# Replacements in a nanobody against a sigma-70 region 2 domain

The surface this nanobody covers is mostly helical, with methionines, a tyrosine and a valine lying among acidic and basic side chains. It belongs to an RNA polymerase sigma-70 region 2 domain-containing protein from Rossellomorea.

Target: MIFADMESIMRKIYKYCLSLTKSACQAEDLVQETMLKAYNVKSCEPGRILTISFLYTTAKNLFIDEKRRRVTGSVLKCKLLISQRKG

Starting nanobody: QVQLQESGGGLVQPGGSLRLSCAASGRTKNISLYSWFRQAPGKEREFVAVAFGSRRIKFYADSVQGRFTVSRDDAKNTVYLQMNSLKPEDTAVYYCAIDEADPDDDDYRYWGQGTQVTVSS

A model of the two together, with the target as the first chain:
Amino acid sequence: MIFADMESIMRKIYKYCLSLTKSACQAEDLVQETMLKAYNVKSCEPGRILTISFLYTTAKNLFIDEKRRRVTGSVLKCKLLISQRKG
Amino acid sequence: QVQLQESGGGLVQPGGSLRLSCAASGRTKNISLYSWFRQAPGKEREFVAVAFGSRRIKFYADSVQGRFTVSRDDAKNTVYLQMNSLKPEDTAVYYCAIDEADPDDDDYRYWGQGTQVTVSS
Repeated sequence: MIFADMESIMRKIYKYCLSLTKSACQAEDLVQETMLKAYNVKSCEPGRILTISFLYTTAKNLFIDEKRRRVTGSVLKCKLLISQRKG
Repeated sequence: QVQLQESGGGLVQPGGSLRLSCAASGRTKNISLYSWFRQAPGKEREFVAVAFGSRRIKFYADSVQGRFTVSRDDAKNTVYLQMNSLKPEDTAVYYCAIDEADPDDDDYRYWGQGTQVTVSS
């Protein structure tokens, strides 16, 4: 099990992303990108245990990278993407 | 002040379906998360599903992935859990929770009272 307490992890990472972005919509986008990256890492290294510290670092790095590449991309994702994840 | 009332639980056969509802009394404006938990007899409460306030991003426990769907109806101020392909191991009291968050303030979490789901032949 990569995330022993998924809900607690989601609350913590959301609050952290909210502190970085100062925007609920951007915070949710950052959480989504963070979790996608974490699952890709797990896919490449199935035995790896992903910690909350890893997720915080991943989110911060993605946030910094987005700031450097800030031309229009992630701002438009919030405005353009209306979708529901299938369970 | 928000109070949550779950409903829709009951007895169902394996392979059956139930839809749980969680109605909020009072107005929640800054919902950051809504989630479902369950607690089986003699076990600790466990996570089932979580969705963010925008309803775009959802996560599920591995044990229910592909079978359960969380959703919300803003007009009715109600959160739902659609449970399909139910198994005896899904037997538990199900609780909903709603979080309100502000970037500058503490989070608040509201809990429902729970609704019993029993999956048995």

Numbering runs sequentially along each chain, without an antibody scheme. At the start, the binder's CDR2 covers target Met10, Tyr14, Glu28 and Met35, while its CDR3 meets target Glu7, Arg11 and Lys15.

All structures and binding effects here are model predictions, so experiments could disagree. Each candidate is built on and compared with the parent, meaning the best design so far.

## Phe59 to Asn, Arg109 to Asn

The way I see it, this pair is a predicted loss for binding. In the parent, Phe59 rests against target Met6, Met10 and Met35, and Arg109 forms a salt bridge with target Glu7. The candidate cannot be placed reliably, so its contacts are unknown. A small polar amide probably suits the methionines poorly, but the two effects cannot be separated. The parent stays.

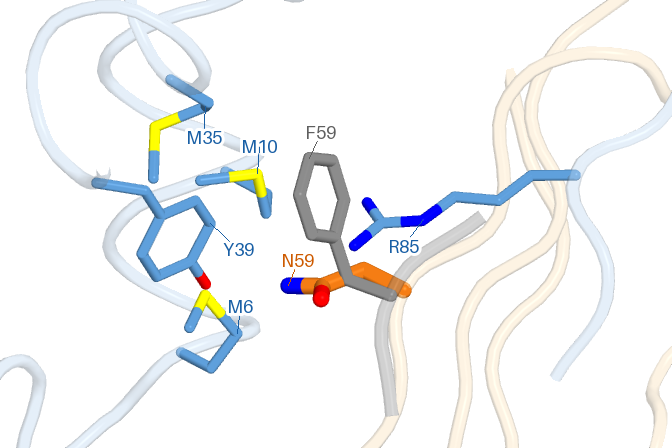
Phe59 to Asn, laid onto the parent's pose, with the old side chain gray, the new one orange, and target Met6, Met10, Met35, Tyr39 and Arg85 blue. Only one of the repeated predictions is pictured each time, with dashes for its possible hydrogen bonds; the discussion ignores those that don't recur across predictions.

## Gly53 to Trp, Lys58 to Thr

This variant is predicted to be a stronger binder than the parent. Gly53 makes a backbone hydrogen bond to target Glu28, whereas Trp53 only grazes it, and binder position 58 has no lasting contact either way. Elsewhere, binder Arg55 gains packing and a backbone hydrogen bond with Glu28, and binder Phe47 reaches target Met1. The benefit may be indirect, through the shape of CDR2. Both replacements carry forward.

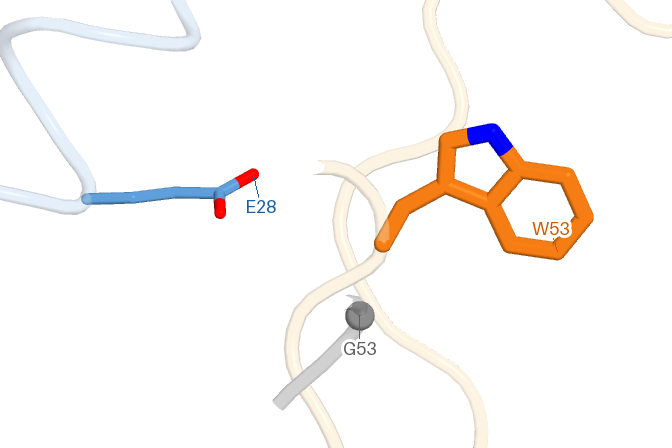
Gly53 to Trp beside target Glu28.

## Trp53 to Phe, Ser54 to Thr

These replacements leave predicted binding about unchanged. Phe53 is as peripheral as the tryptophan. Thr54 retains serine's hydroxyl and its hydrogen bonding to target Glu28, and adds contact with target Cys25 to no evident benefit. Neither is kept.

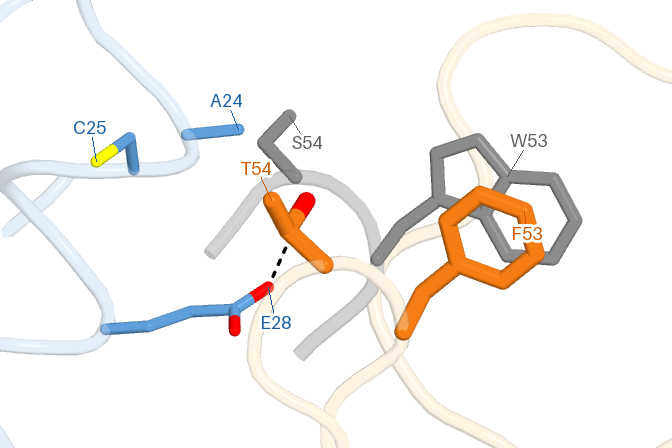
Ser54 to Thr and Trp53 to Phe with target Ala24, Cys25 and Glu28.

## Ser54 to Gly, Asp99 to Arg

This candidate is computed to be strongly affinity-lowering, and it has no trustworthy bound structure. Glycine removes the hydroxyl that Ser54 offers target Glu28. Binder Asp99 pairs with target Arg11, so an arginine there could bring repulsion and crowding, even with target Glu7 nearby. Either change could be responsible, and both are dropped.

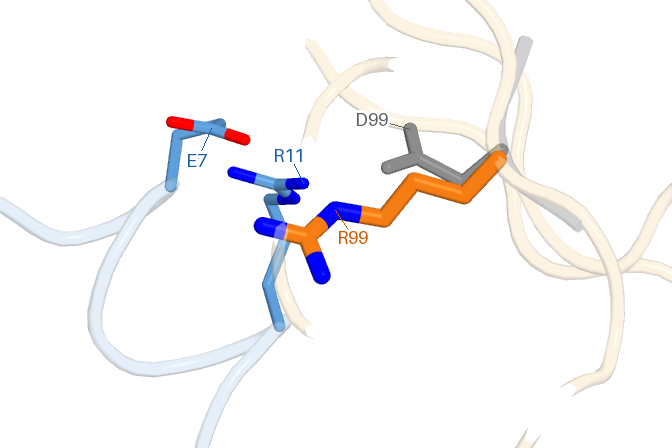
Asp99 to Arg, laid onto the parent's pose, with target Glu7 and Arg11.

## Phe52 to Arg, Arg109 to Tyr

The pair is a large loss for modelled binding. Binder Phe52 sits among target Met10, Tyr14, Glu28 and Val31, a largely nonpolar setting where burying a charge is probably costly. Tyr109 also cannot reproduce the salt bridge to target Glu7. This is inference from the parent, which stays, because the candidate's placement is uncertain.

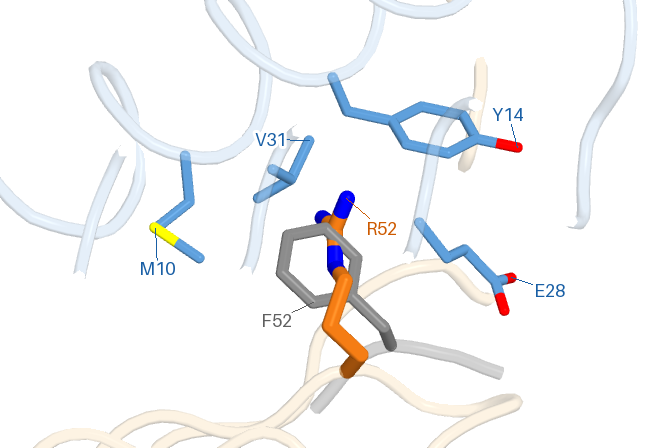
Phe52 to Arg among target Met10, Tyr14, Glu28 and Val31.

## Ala101 to Ile, Asp105 to Gly

As I read the prediction, these CDR3 replacements are a gain for binding. Ala101 hardly reaches target Tyr14 and Leu18, but Ile101 lies against target Arg11, Tyr14 and Lys15. Arginine and lysine have hydrocarbon stems, so a hydrophobic side chain can suit them. Gly105 preserves the backbone hydrogen bond to Lys15.

Binder Val50, Ser54 and Pro103 also gain packing, while Asp99 loses its salt bridge to target Arg11. Better filling at position 101 is a plausible cause, though it is not isolated. Both replacements carry forward.

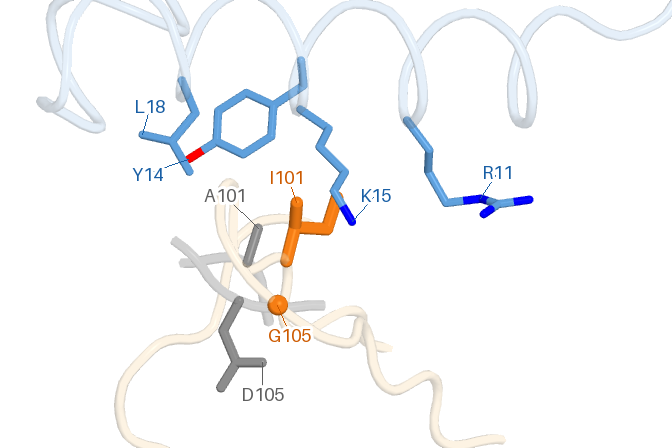
Ala101 to Ile and Asp105 to Gly with target Arg11, Tyr14, Lys15 and Leu18.

## Asp107 to His, Arg109 to Ser

This variant is expected to bind far more weakly than the parent. Asp107's salt bridge to target Lys15 disappears, as does Arg109's to target Glu7. His107 only brushes target Arg11, and Ser109 makes no steady contact. New polar contacts from binder Asp99, Asp106 and Tyr108 apparently cannot make up for losing both pairings together. The parent stays.

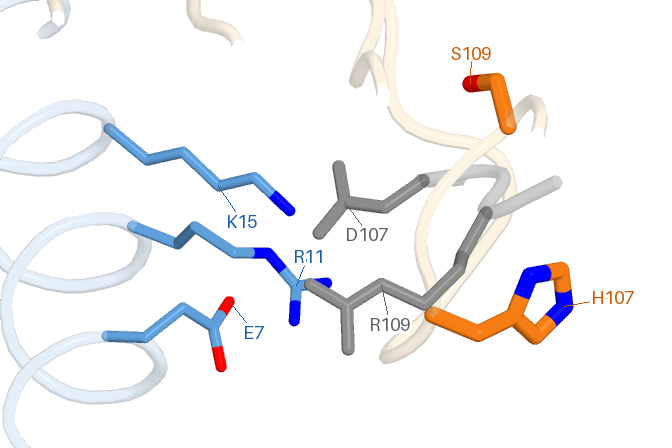
Arg109 to Ser and Asp107 to His with target Glu7, Arg11 and Lys15.

## Asn30 to Asp, Leu33 to Ile, Arg55 to Lys, Arg56 to Gly

Together these strengthen predicted binding. In CDR1, Ile33 keeps leucine's contact with target Arg11 and adds target Tyr14. In CDR2, Lys55 preserves arginine's contacts, including the salt bridge to target Asp29, and now packs against that residue too. Binder position 30 stays off the interface, and position 56 stays marginal.

The added packing may explain the gain, although binder Ser54 loses contact with target Cys25, and Ile101 with target Arg11. All four replacements carry forward as a group.

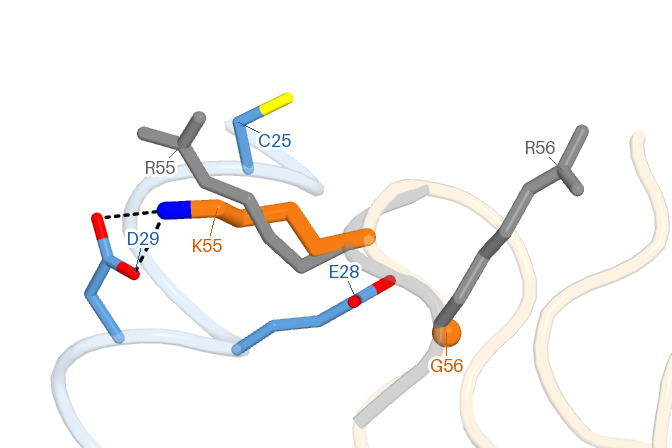
Arg55 to Lys and Arg56 to Gly with target Cys25, Glu28 and Asp29.

## Ser54 to Thr, Arg109 to Thr

This candidate is modelled as roughly affinity-preserving. Thr54 touches target Cys25 in place of Ala24 and adds a hydrogen bond to target Glu28. Thr109 gives up the salt bridge to target Glu7, but also removes a positive charge from beside target Arg11. Attraction and repulsion may partly cancel for Arg109, making it less valuable than it looks. Neither replacement is kept.

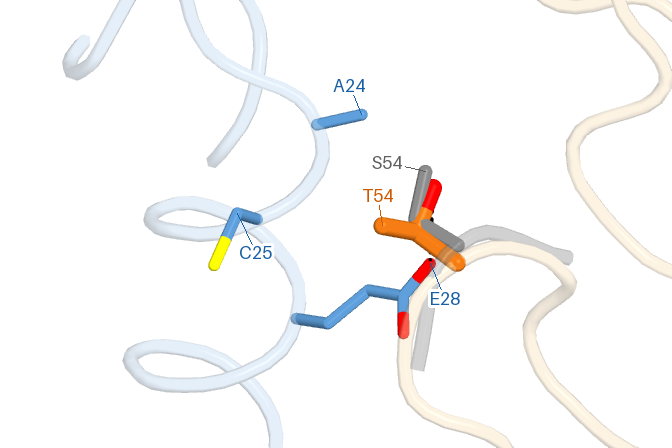
Ser54 to Thr with target Ala24, Cys25 and Glu28.

## Ser32 to Leu, Gly105 to Asn

The pair is a predicted loss for binding. Leu32 contacts target Tyr14 just as serine does, while Asn105 loses the backbone hydrogen bond to target Lys15. That bond is my suspect, but aspartate also makes it, so the loop does not strictly need glycine. The parent stays.

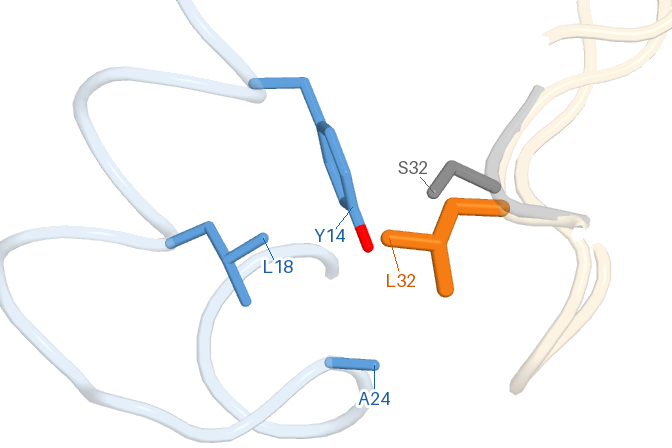
Ser32 to Leu with target Tyr14, Leu18 and Ala24.

## Gly56 to Arg, Arg109 to Glu

I read this as a large predicted loss for binding. Unlike glycine, the restored Arg56 forms salt bridges with target Glu28 and Asp29 and a hydrogen bond with target Gln32. However, the binder shifts. Its Glu109 finds no steady partner, Ser32 leaves target Tyr14, and Lys55 loses target Cys25 and its backbone bond to Glu28. Attractive local contacts seem to come at the expense of the overall fit. The candidate is dropped.

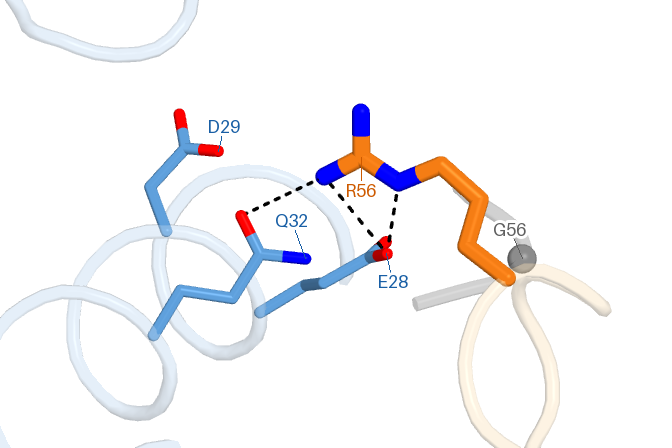
Gly56 to Arg with target Glu28, Asp29 and Gln32.

## Val50 to Phe, Phe52 to Leu

This variant is a weaker binder than the parent in the model. Leu52 holds target Tyr14, Glu28 and Val31 but no longer reaches target Met10. Phe50 touches Met10 yet lacks valine's contact with target Glu7, and binder Phe47 loses target Met6. A ring at position 50 apparently does not substitute for one at 52. The parent stays.

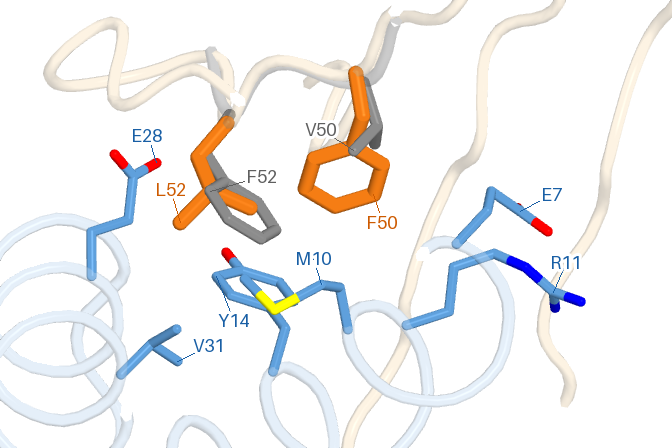
Phe52 to Leu and Val50 to Phe, with the parent laid onto the new pose, among target Glu7, Met10, Arg11, Tyr14, Glu28 and Val31.

## Phe59 to Tyr, Ile101 to Val

These replacements leave computed binding essentially unchanged. Tyr59 still lies against target Met10 and Met35, and Val101 against target Tyr14 and Lys15. Keeping an aromatic ring at one site and a branched hydrophobic group at the other seems sufficient. Neither is adopted.

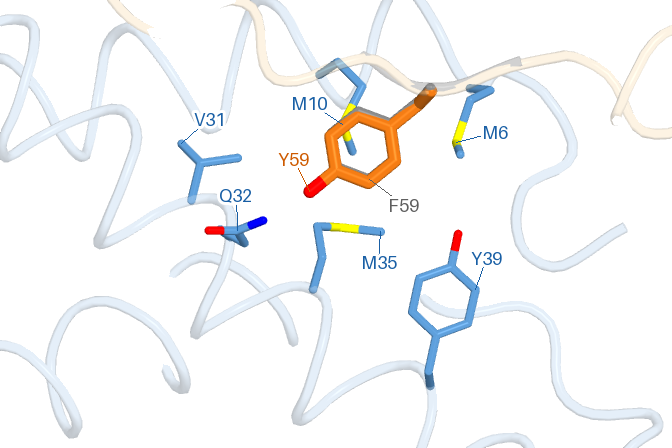
Phe59 to Tyr with target Met6, Met10, Val31, Gln32, Met35 and Tyr39.

## Ser35 to Arg, Ile101 to Trp

This candidate is predicted to be sharply affinity-lowering. Arg35 forms a salt bridge with target Glu7, which serine scarcely reaches, but also comes close to the positive target Arg11. Trp101 leaves target Tyr14 and Lys15 for Leu18, and binder Asp102 loses its backbone bond to Lys15. The indole may be too bulky for isoleucine's space, though Arg35 could share the blame. Both are dropped.

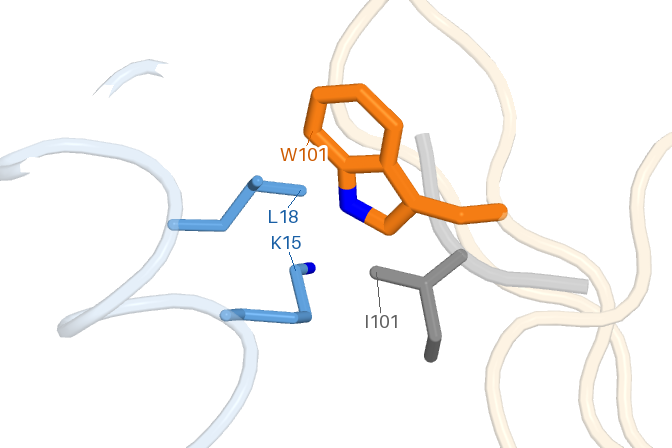
Ile101 to Trp, with the parent laid onto the new pose, beside target Lys15 and Leu18.

## Ile57 to Tyr, Arg109 to Glu

The pair is a gain for predicted binding. Tyr57 keeps isoleucine's contacts with target Glu28 and Gln32, and adds packing and a hydrogen bond with target Asp29. Glu109 reverses arginine's relationships, pairing with target Arg11 while sitting near the like-charged target Glu7. Binder Phe59 also gains target Tyr39.

Glu109 also appears in the much poorer candidate with Arg56, so its effect may depend on the pose, or Tyr57 may supply most of this gain. Both replacements carry forward.

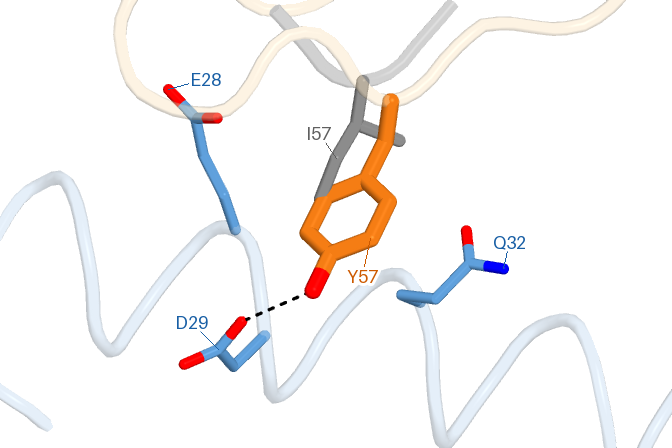
Ile57 to Tyr with target Glu28, Asp29 and Gln32.

## Ser32 to Arg, Asp99 to Asn

To my eye, this is a non-event for predicted binding. Arg32 touches target Tyr14 as serine does. Asn99 stays against target Arg11 and removes a negative charge near target Glu7, a relief perhaps offset by weaker attraction to Arg11. The parent stays.

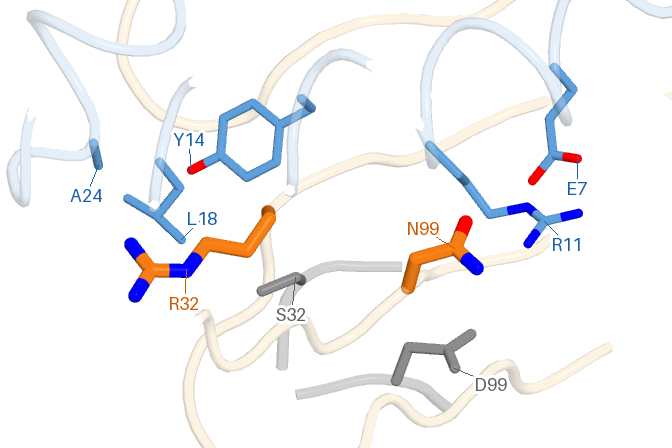
Ser32 to Arg and Asp99 to Asn with target Glu7, Arg11, Tyr14, Leu18 and Ala24.

## The final design and what the target favors

The best design overall is the candidate that introduces Tyr57 and Glu109. It also carries Asp30, Ile33, Trp53, Lys55, Gly56, Thr58, Ile101 and Gly105. It is predicted to bind far better than the start, with a confidently modelled interface.

Final nanobody: QVQLQESGGGLVQPGGSLRLSCAASGRTKDISIYSWFRQAPGKEREFVAVAFWSKGYTFYADSVQGRFTVSRDDAKNTVYLQMNSLKPEDTAVYYCAIDEIDPDGDDYEYWGQGTQVTVSS

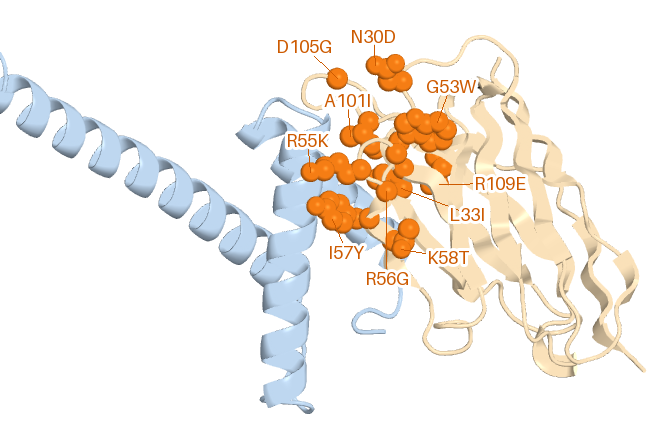
The whole final complex, with the target pale blue, the binder pale orange, and side chains that differ from the start as orange spheres.

Because replacements come in groups, preferences at single positions are inferences. The predictions favor aromatic rings over the target's nonpolar patch around Met10: phenylalanine at binder position 52, and phenylalanine or tyrosine at 59. Beside target Tyr14, they favor moderate, branched side chains, with isoleucine at binder position 33 and isoleucine or valine at 101.

Around target Glu28 and Asp29, the favored binder has serine or threonine at 54, a positive side chain at 55 and tyrosine at 57. Target Lys15 is best met by binder Asp107 and backbone hydrogen bonds from positions 102 and 105. Binder positions 99 and 109 each face opposite charges and allow some choice: aspartate or asparagine at 99, and arginine, threonine or glutamate at 109, depending on the accompanying replacements.

The predictions argue against giving up the rings at binder positions 52 and 59, placing arginine at 35 or 99 near target Arg11, putting tryptophan at 101, or loosening the hold on target Lys15. They also disfavor extra salt bridges that come with a shifted pose and the loss of established contacts.